A lysine on a loop of the target, a polymer-forming cytoskeletal protein from Actinomycetes, reached into the heavy chain of the starting antibody Fv, where it met an aspartate, an aromatic ring and the backbone. All structures and outcomes described here were computed, and none was tested by experiment.

Target sequence: MRTENGKIENRTTLTEYLQLHGMWVGDCTVTHGAHLQLHGTITGDLTVGKGSTATVHGMVSGHLTAIGRVEVAGMVVGRATGGGLTVARGAHVGR

Starting Fv: VH: EVQLVESGGGLVQPGGSLRLSCAASGFTLSDYFIHWVRKAPGKGLEWVARIDPDDGETRYADSVKGRFTISADTSKNTAYLQMNSLRAEDTAVYYCSRDDGNGPRRFDYWGQGTLVTVSS VL: DIQMTQSPSSLSASVGDRVTITCRASQDIIDFLAWYQEKPGKAPKLLIYSADKLQSGVPSRFSGSRSGTDFTLTISSLQPEDFATYYCQQSINLPWTFGQGTKVEIK

Co-folded model of the target and the binder:
Amino acid sequence: MRTENGKIENRTTLTEYLQLHGMWVGDCTVTHGAHLQLHGTITGDLTVGKGSTATVHGMVSGHLTAIGRVEVAGMVVGRATGGGLTVARGAHVGR
Amino acid sequence: EVQLVESGGGLVQPGGSLRLSCAASGFTLSDYFIHWVRKAPGKGLEWVARIDPDDGETRYADSVKGRFTISADTSKNTAYLQMNSLRAEDTAVYYCSRDDGNGPRRFDYWGQGTLVTVSS
Amino acid sequence: DIQMTQSPSSLSASVGDRVTITCRASQDIIDFLAWYQEKPGKAPKLLIYSADKLQSGVPSRFSGSRSGTDFTLTISSLQPEDFATYYCQQSINLPWTFGQGTKVEIK
């Protein structure tokens, strides 16, 4: 299981499992059946594609698009949309 | 009705080659991930390979990497497993299955399986 | 790779018995756990997905539960058609891995 405590820069896609406690700088697309376990921050938009999944305990500063399954337990500053979206009690979603 | 039908299994010598087919009906192949999973005699299930037919992205178990190639022809709604350099330990029933693309990531439909026997 | 350890490897049971099969993941897989039933000469059949959700068309006597990395399949009242081998499978990361199987036999 891969865990990252630092910054990830110059990447736009995630194609393998990642537990992120640090920061993903910019937009993140989770694709090809990957899973993102987000405890830290994505500074841009998060898109979770077909067959891919995420849990958001930390923050997405932009918008969330959940085609695959996404549970939000933390914060999405922008809009959160998509058929795969679940928002836990106490989570914060902007618009 | 969703169906997956495997074909192409048979008896082959060690070092030989065989091509399996997985014909899909009742759904569009490119909307799903397609996997091969095998069951060797007296053993459990082992994941073998996956393809995303949308863009051709593939993944392989280490035990078959470099020897097996998964592919798809979306115009025929069919996936394939090309098996080269076959070994006795590749003897198994080979199943194709689809991966429900909406996570929870499960094999919701399986074919009936096709038997591959690698024996001298 | 994530190892899935099933227990027991086999069991004997009578029709009407409550049967419990367990599966332990070697690391956290959240709820990305499925249970399959396999009968001789037939393809595996999905029973439970997301640890505790019943697949469409599967009888309600089948249920799943999770406690941390321990997962349980329960058959509340075993029927003659339930004599089979059962596998758990994690789907959080490739390679997706199966437990070694639990054979449920008539006795």

Numbering runs sequentially along each chain. Antibody residues are marked heavy or light, and all others belong to the target.

That lysine, Lys50, formed a salt bridge with heavy Asp52. Heavy CDR2 also surrounded His32, while heavy Arg105 hydrogen-bonded to Thr53 and the backbone of Gly33, Ala34 and Gly51. The light chain covered Tyr17, His35 and Thr53 and paired with Arg69.

The first step changed light Gln27 to Leu in CDR1, and the modelled interaction became much stronger. The glutamine had only grazed Met1, and the leucine made no lasting contact, so the benefit was probably indirect. Elsewhere, heavy Asp54 gained a salt bridge to Lys50, light Ile30 settled against Gln37, and light Asn93 bonded to the Tyr17 backbone. This variant became the incumbent, the best design so far and the basis for further mutation.

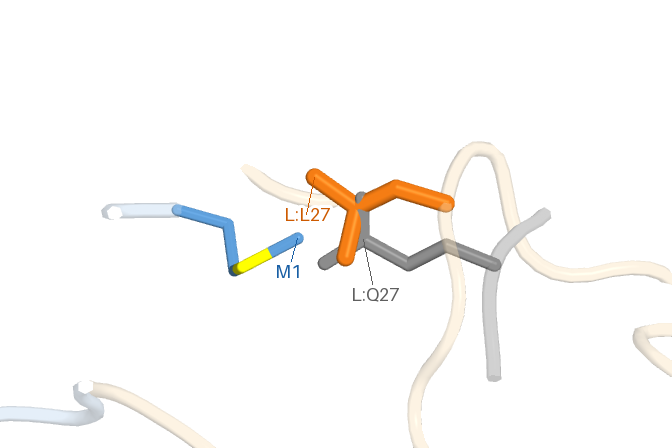
Light Gln27 to Leu beside Met1, with the old side chain gray, the new one orange and the target blue. The close-ups each come from a single predicted structure, whose polar contacts are dashed; a bond that most other predictions lack is treated as absent in the text.

Next came heavy Asp52 to Leu and heavy Asp54 to Asn, both in CDR2. The modelled interface deteriorated sharply. Both carboxylates had paired with Lys50, and without them the antibody could not be placed reliably. Losing the negative charge around the lysine was the likely cause, although neither mutation was tested alone.

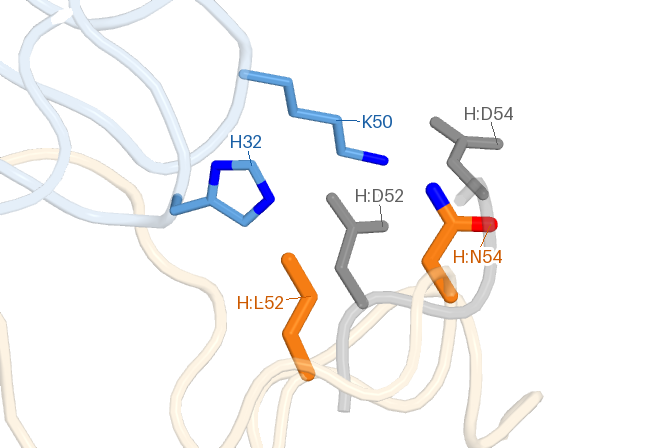
Heavy Asp52 to Leu and Asp54 to Asn, with target His32 and Lys50.

Combining heavy Tyr32 to Phe, heavy Pro104 to Lys and light Ile30 to Leu improved the modelled interface. In CDR1, heavy Phe32 made a backbone hydrogen bond to Lys50, which the tyrosine had merely brushed. Heavy position 104, in CDR3, had no stable contact before or after, and light position 30 shifted its packing from Gln37 to His35. Light Ile92 and light Asn93 left His35 and Tyr17 for Met1. All three mutations were kept, with no way to divide the credit.

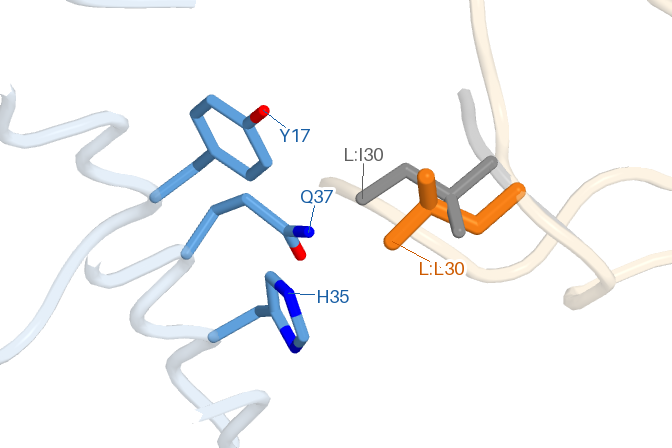
Light Ile30 to Leu, with target Tyr17, His35 and Gln37.

Changing light Asn93 to Ser in CDR3 weakened the modelled interaction. Asparagine had rested against Met1, whereas serine hardly reached it, presumably because it was too short. The incumbent stood.

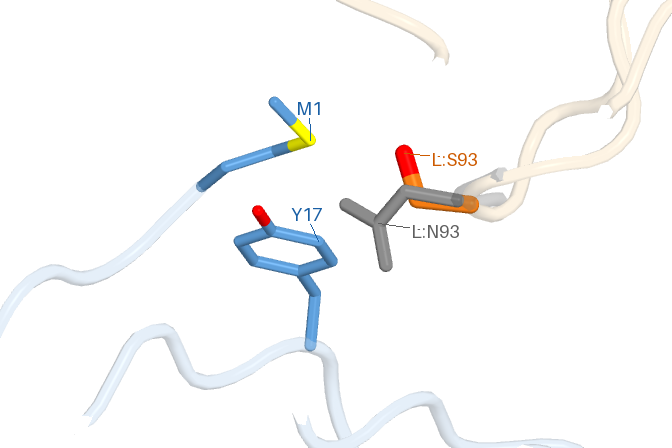
Light Asn93 to Ser, with target Met1 and Tyr17.

With heavy Asn102 to Asp and light Leu30 back to Ile, the modelled interaction grew stronger, and both were carried forward. Their own contacts changed little: heavy position 102 stayed at the fringe of Gly68 and Arg69, and light position 30 stayed on His35. Heavy Arg105, however, gained a bond to the Gly51 backbone, and light Ile92 returned to His35. The new carboxylate may have been attracted to Arg69, but no salt bridge appeared.

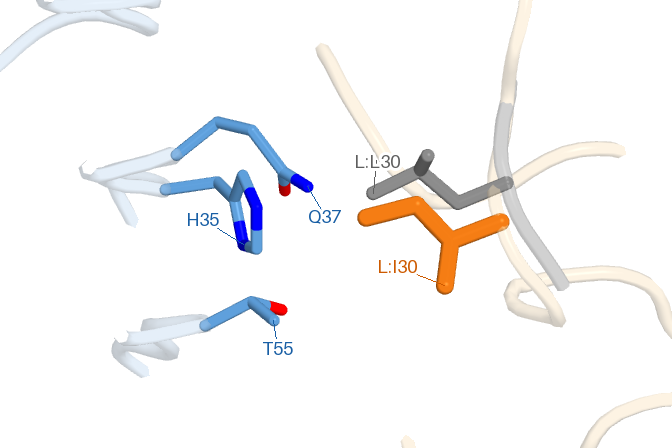
Light Leu30 to Ile, with target His35, Gln37 and Thr55.

A step within CDR3 took heavy Gly103 to Glu and heavy Arg105 to Tyr, and the modelled interaction became far weaker. No dependable pose emerged. Tyrosine probably could not reproduce the arginine's spread of backbone hydrogen bonds, and glutamate may have crowded the spot where glycine had skimmed Gly51, Ser52 and Thr53.

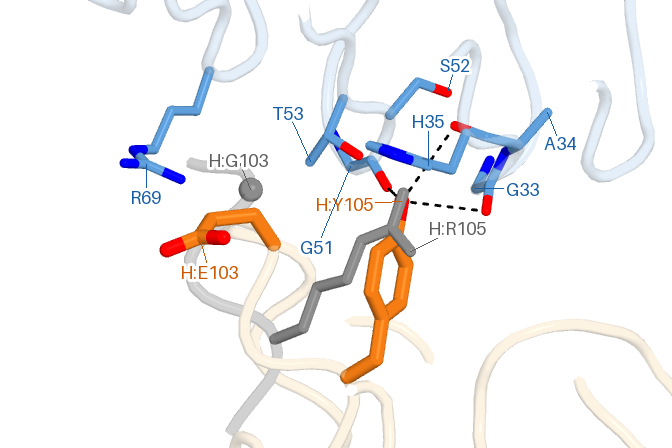
Heavy Gly103 to Glu and Arg105 to Tyr, with target Gly33, Ala34, Gly51 and Thr53.

Heavy Arg50 to Thr, heavy Asp55 to Ser and light Asp31 to Asn together made the modelled interface deteriorate severely. In the incumbent, heavy Arg50 had bonded to the His32 backbone, heavy Asp55 had lightly touched His32, and light Asp31 had formed a salt bridge with Arg69. The variant had no trustworthy pose, plausibly because polar anchors were removed from both chains at once.

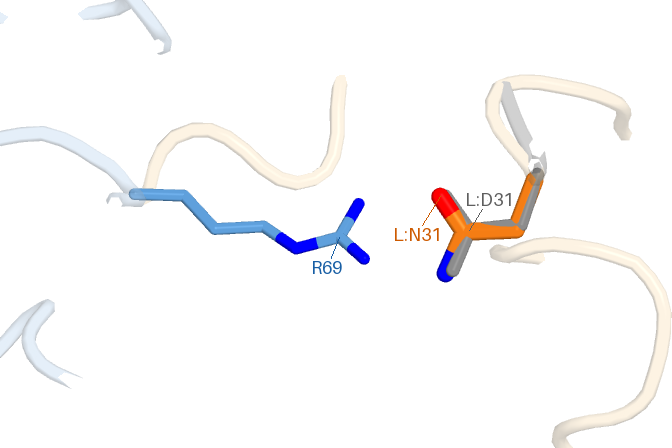
Light Asp31 to Asn near target Arg69, with the variant laid onto the incumbent's pose.

When heavy Arg105 to Thr was paired with light Ser50 to Asp, the modelled interaction weakened greatly. Again the complex could not be predicted with confidence. Threonine was presumably too short to reach the backbone that arginine had held. Light position 50, in CDR2, had lain at the edge of Arg69, but an acid there did not rescue the design.

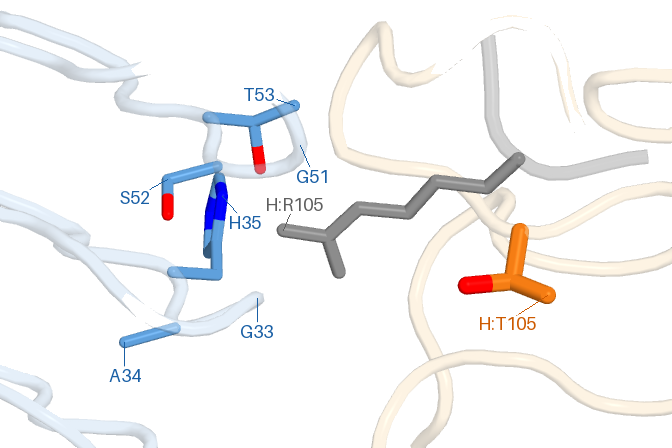
Heavy Arg105 to Thr, with target Gly33, Ala34, Gly51 and Thr53.

The single mutation of heavy Phe32 to Trp left the modelled interaction weaker. The backbone hydrogen bond to Lys50 gave way to a glancing contact. A side chain can influence where its own backbone lies, and the bulkier indole may have nudged this loop away.

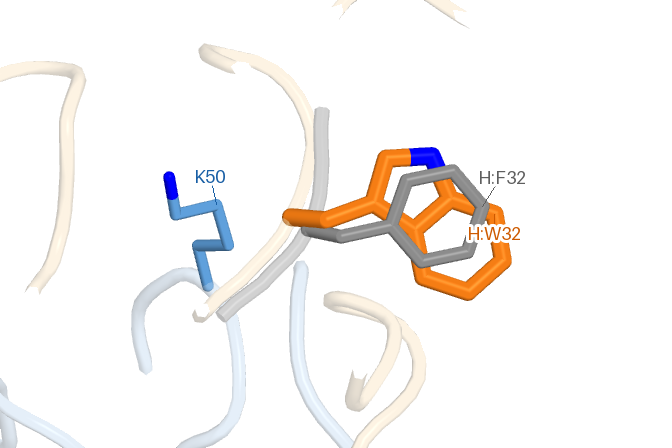
Heavy Phe32 to Trp, with target Lys50.

After heavy Glu57 to Asp and light Phe32 to Ile, the modelled interface deteriorated. The shorter acid in CDR2 still lay against His32. In CDR1, the light-chain ring had spanned His35 and Thr53, but isoleucine reached only His35. Heavy-chain hydrogen bonds to Thr15, Lys50 and Gly51 also disappeared, and new packing by heavy Phe33 and light Leu27 evidently did not compensate.

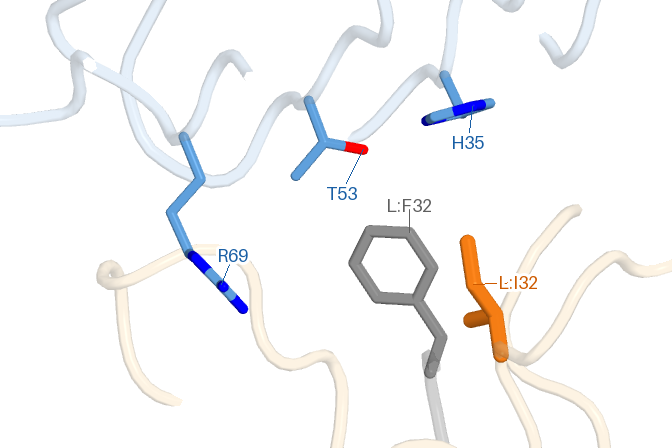
Light Phe32 to Ile, with target His35, Thr53 and Arg69.

Light Phe32 to Gly, made alone, also weakened the modelled interaction. Packing on both His35 and Thr53 vanished at this position, and heavy-chain bonds to Lys50 and Gly51 were lost, although light Asp28 found new ones to Tyr17 and Gln19. This suggested that the ring helped seat the whole Fv.

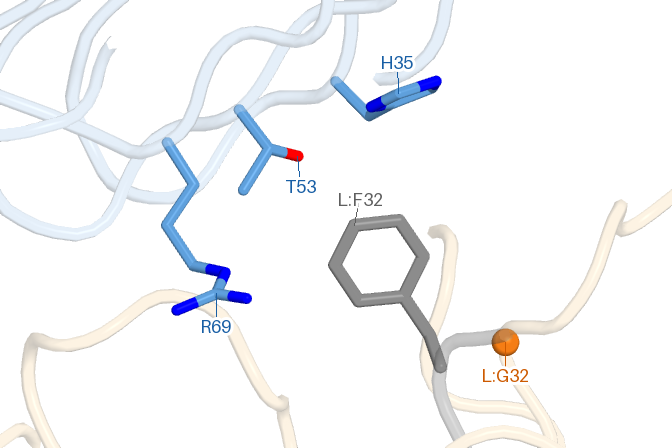
Light Phe32 to Gly, with target His35, Thr53 and Arg69.

The following step changed heavy Gly101 to Val and light Phe32 to Tyr, and the modelled interface improved. In CDR3, valine preserved glycine's backbone-to-backbone bond with Gly51 and added packing against Lys50, whose long hydrocarbon stem suits a nonpolar neighbour. Tyrosine kept a ring on Thr53 and exchanged His35 for Arg69. These gains apparently outweighed the Lys50 contacts lost by heavy Ser30, Phe32 and Phe33. The pair entered the incumbent, their separate contributions unknown.

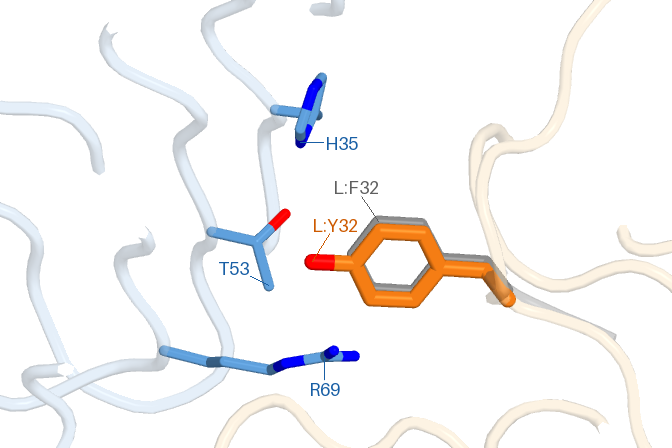
Light Phe32 to Tyr, with target His35, Thr53 and Arg69.

Heavy Arg59 to Asp, together with heavy Asp102 to Glu, made the modelled interaction much weaker. The CDR2 arginine had bonded to the Thr15 backbone. Aspartate engaged His32 instead, and heavy Arg50 lost its hold on the His32 backbone. Heavy Glu102 remained marginal to Arg69. Although other contacts formed, the lost backbone bonds may have mattered more.

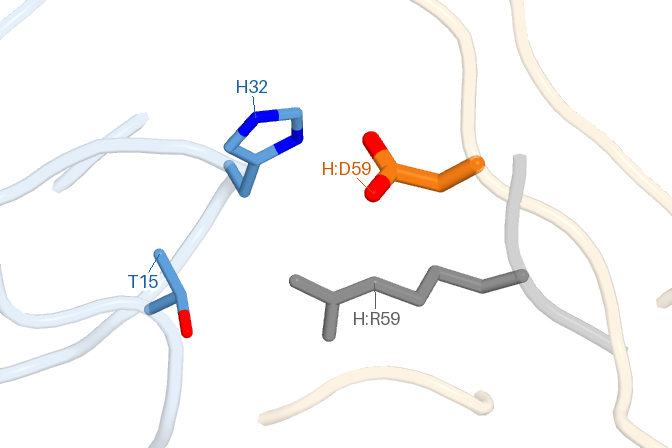
Heavy Arg59 to Asp, with target Thr15 and His32.

Mutating heavy Gly103 to Arg, heavy Arg105 to Leu and light Tyr32 to Thr caused a steep deterioration of the modelled interface, and no credible pose remained. Leucine's side chain offered no hydrogen bonds, threonine lacked the ring that had covered Thr53 and Arg69, and the new arginine put positive charge near Arg69. Any of these could have contributed.

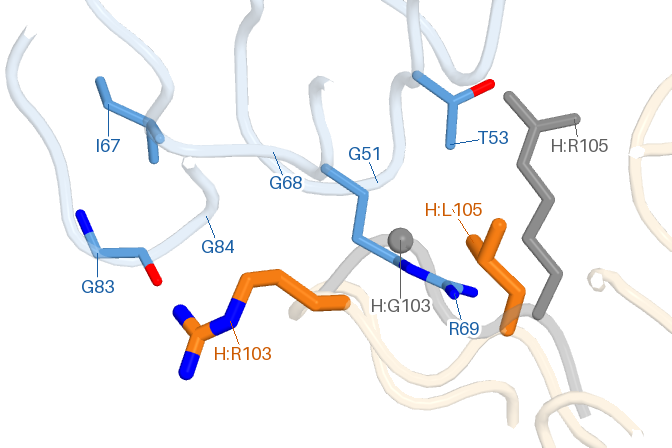
Heavy Gly103 to Arg and Arg105 to Leu, with target Gly51, Thr53 and Arg69.

Heavy Arg105 to Tyr was then made on its own, and the modelled interaction was far weaker. Tyrosine lay against Gly51 and Thr53 and bonded to the backbone of Ser52 and Arg69, but the bonds to Gly33 and Ala34 were gone. The pose shifted, costing heavy Arg50 and heavy Arg59 their backbone bonds and heavy Val101 its packing on Lys50. The arginine therefore appeared to hold the wider interface in register.

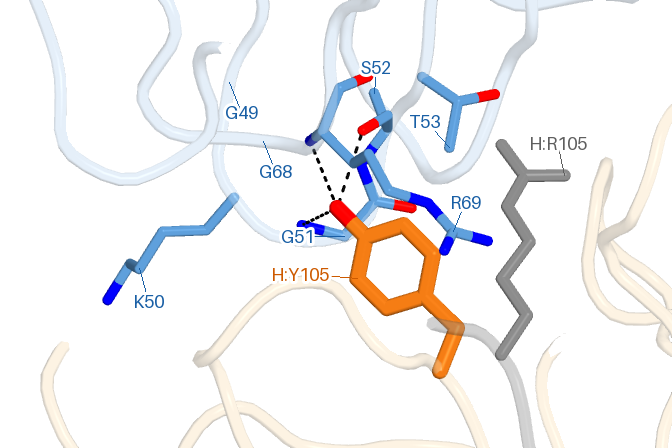
Heavy Arg105 to Tyr, with target Gly51, Ser52, Thr53 and Arg69.

The best design overall was the incumbent formed when heavy Val101 and light Tyr32 arrived. It also carried light Leu27 and heavy Phe32, Asp102 and Lys104. Its interface was confidently predicted, and its modelled interaction was much stronger than at the start.

Final Fv: VH: EVQLVESGGGLVQPGGSLRLSCAASGFTLSDFFIHWVRKAPGKGLEWVARIDPDDGETRYADSVKGRFTISADTSKNTAYLQMNSLRAEDTAVYYCSRDDVDGKRRFDYWGQGTLVTVSS VL: DIQMTQSPSSLSASVGDRVTITCRASLDIIDYLAWYQEKPGKAPKLLIYSADKLQSGVPSRFSGSRSGTDFTLTISSLQPEDFATYYCQQSINLPWTFGQGTKVEIK

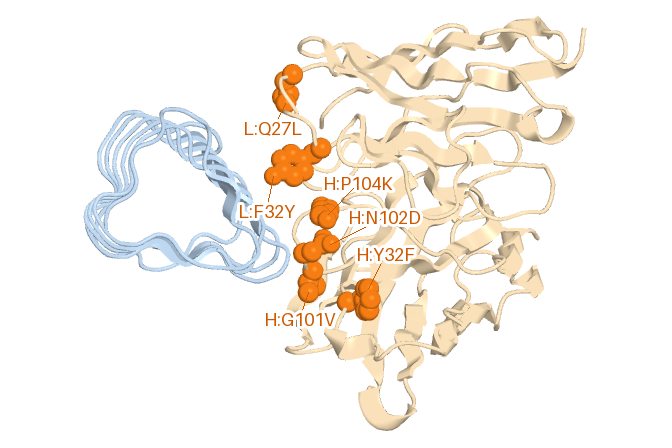
The final complex, with the target pale blue, the antibody pale orange and the side chains that differ from the start as orange spheres.

Against this target, the predictions favored arginine at heavy 105, bonding to Thr53 and the backbone of Gly33 and Ala34. They favored aspartates at heavy 52 and 54 around Lys50, with valine alongside at heavy 101, and an aromatic ring at light 32 over Thr53. Arginines at heavy 50 and 59 reached the target backbone, light Asp31 paired with Arg69, and light Ile92 and Asn93 covered Tyr17. Several of these preferences rested only on combined mutations, and the large benefit of light Leu27 had no direct contact to explain it. The changes to avoid were replacing heavy Arg105, neutralizing the acids around Lys50, removing the ring at light 32, enlarging heavy 32 to tryptophan and shortening light 93 to serine.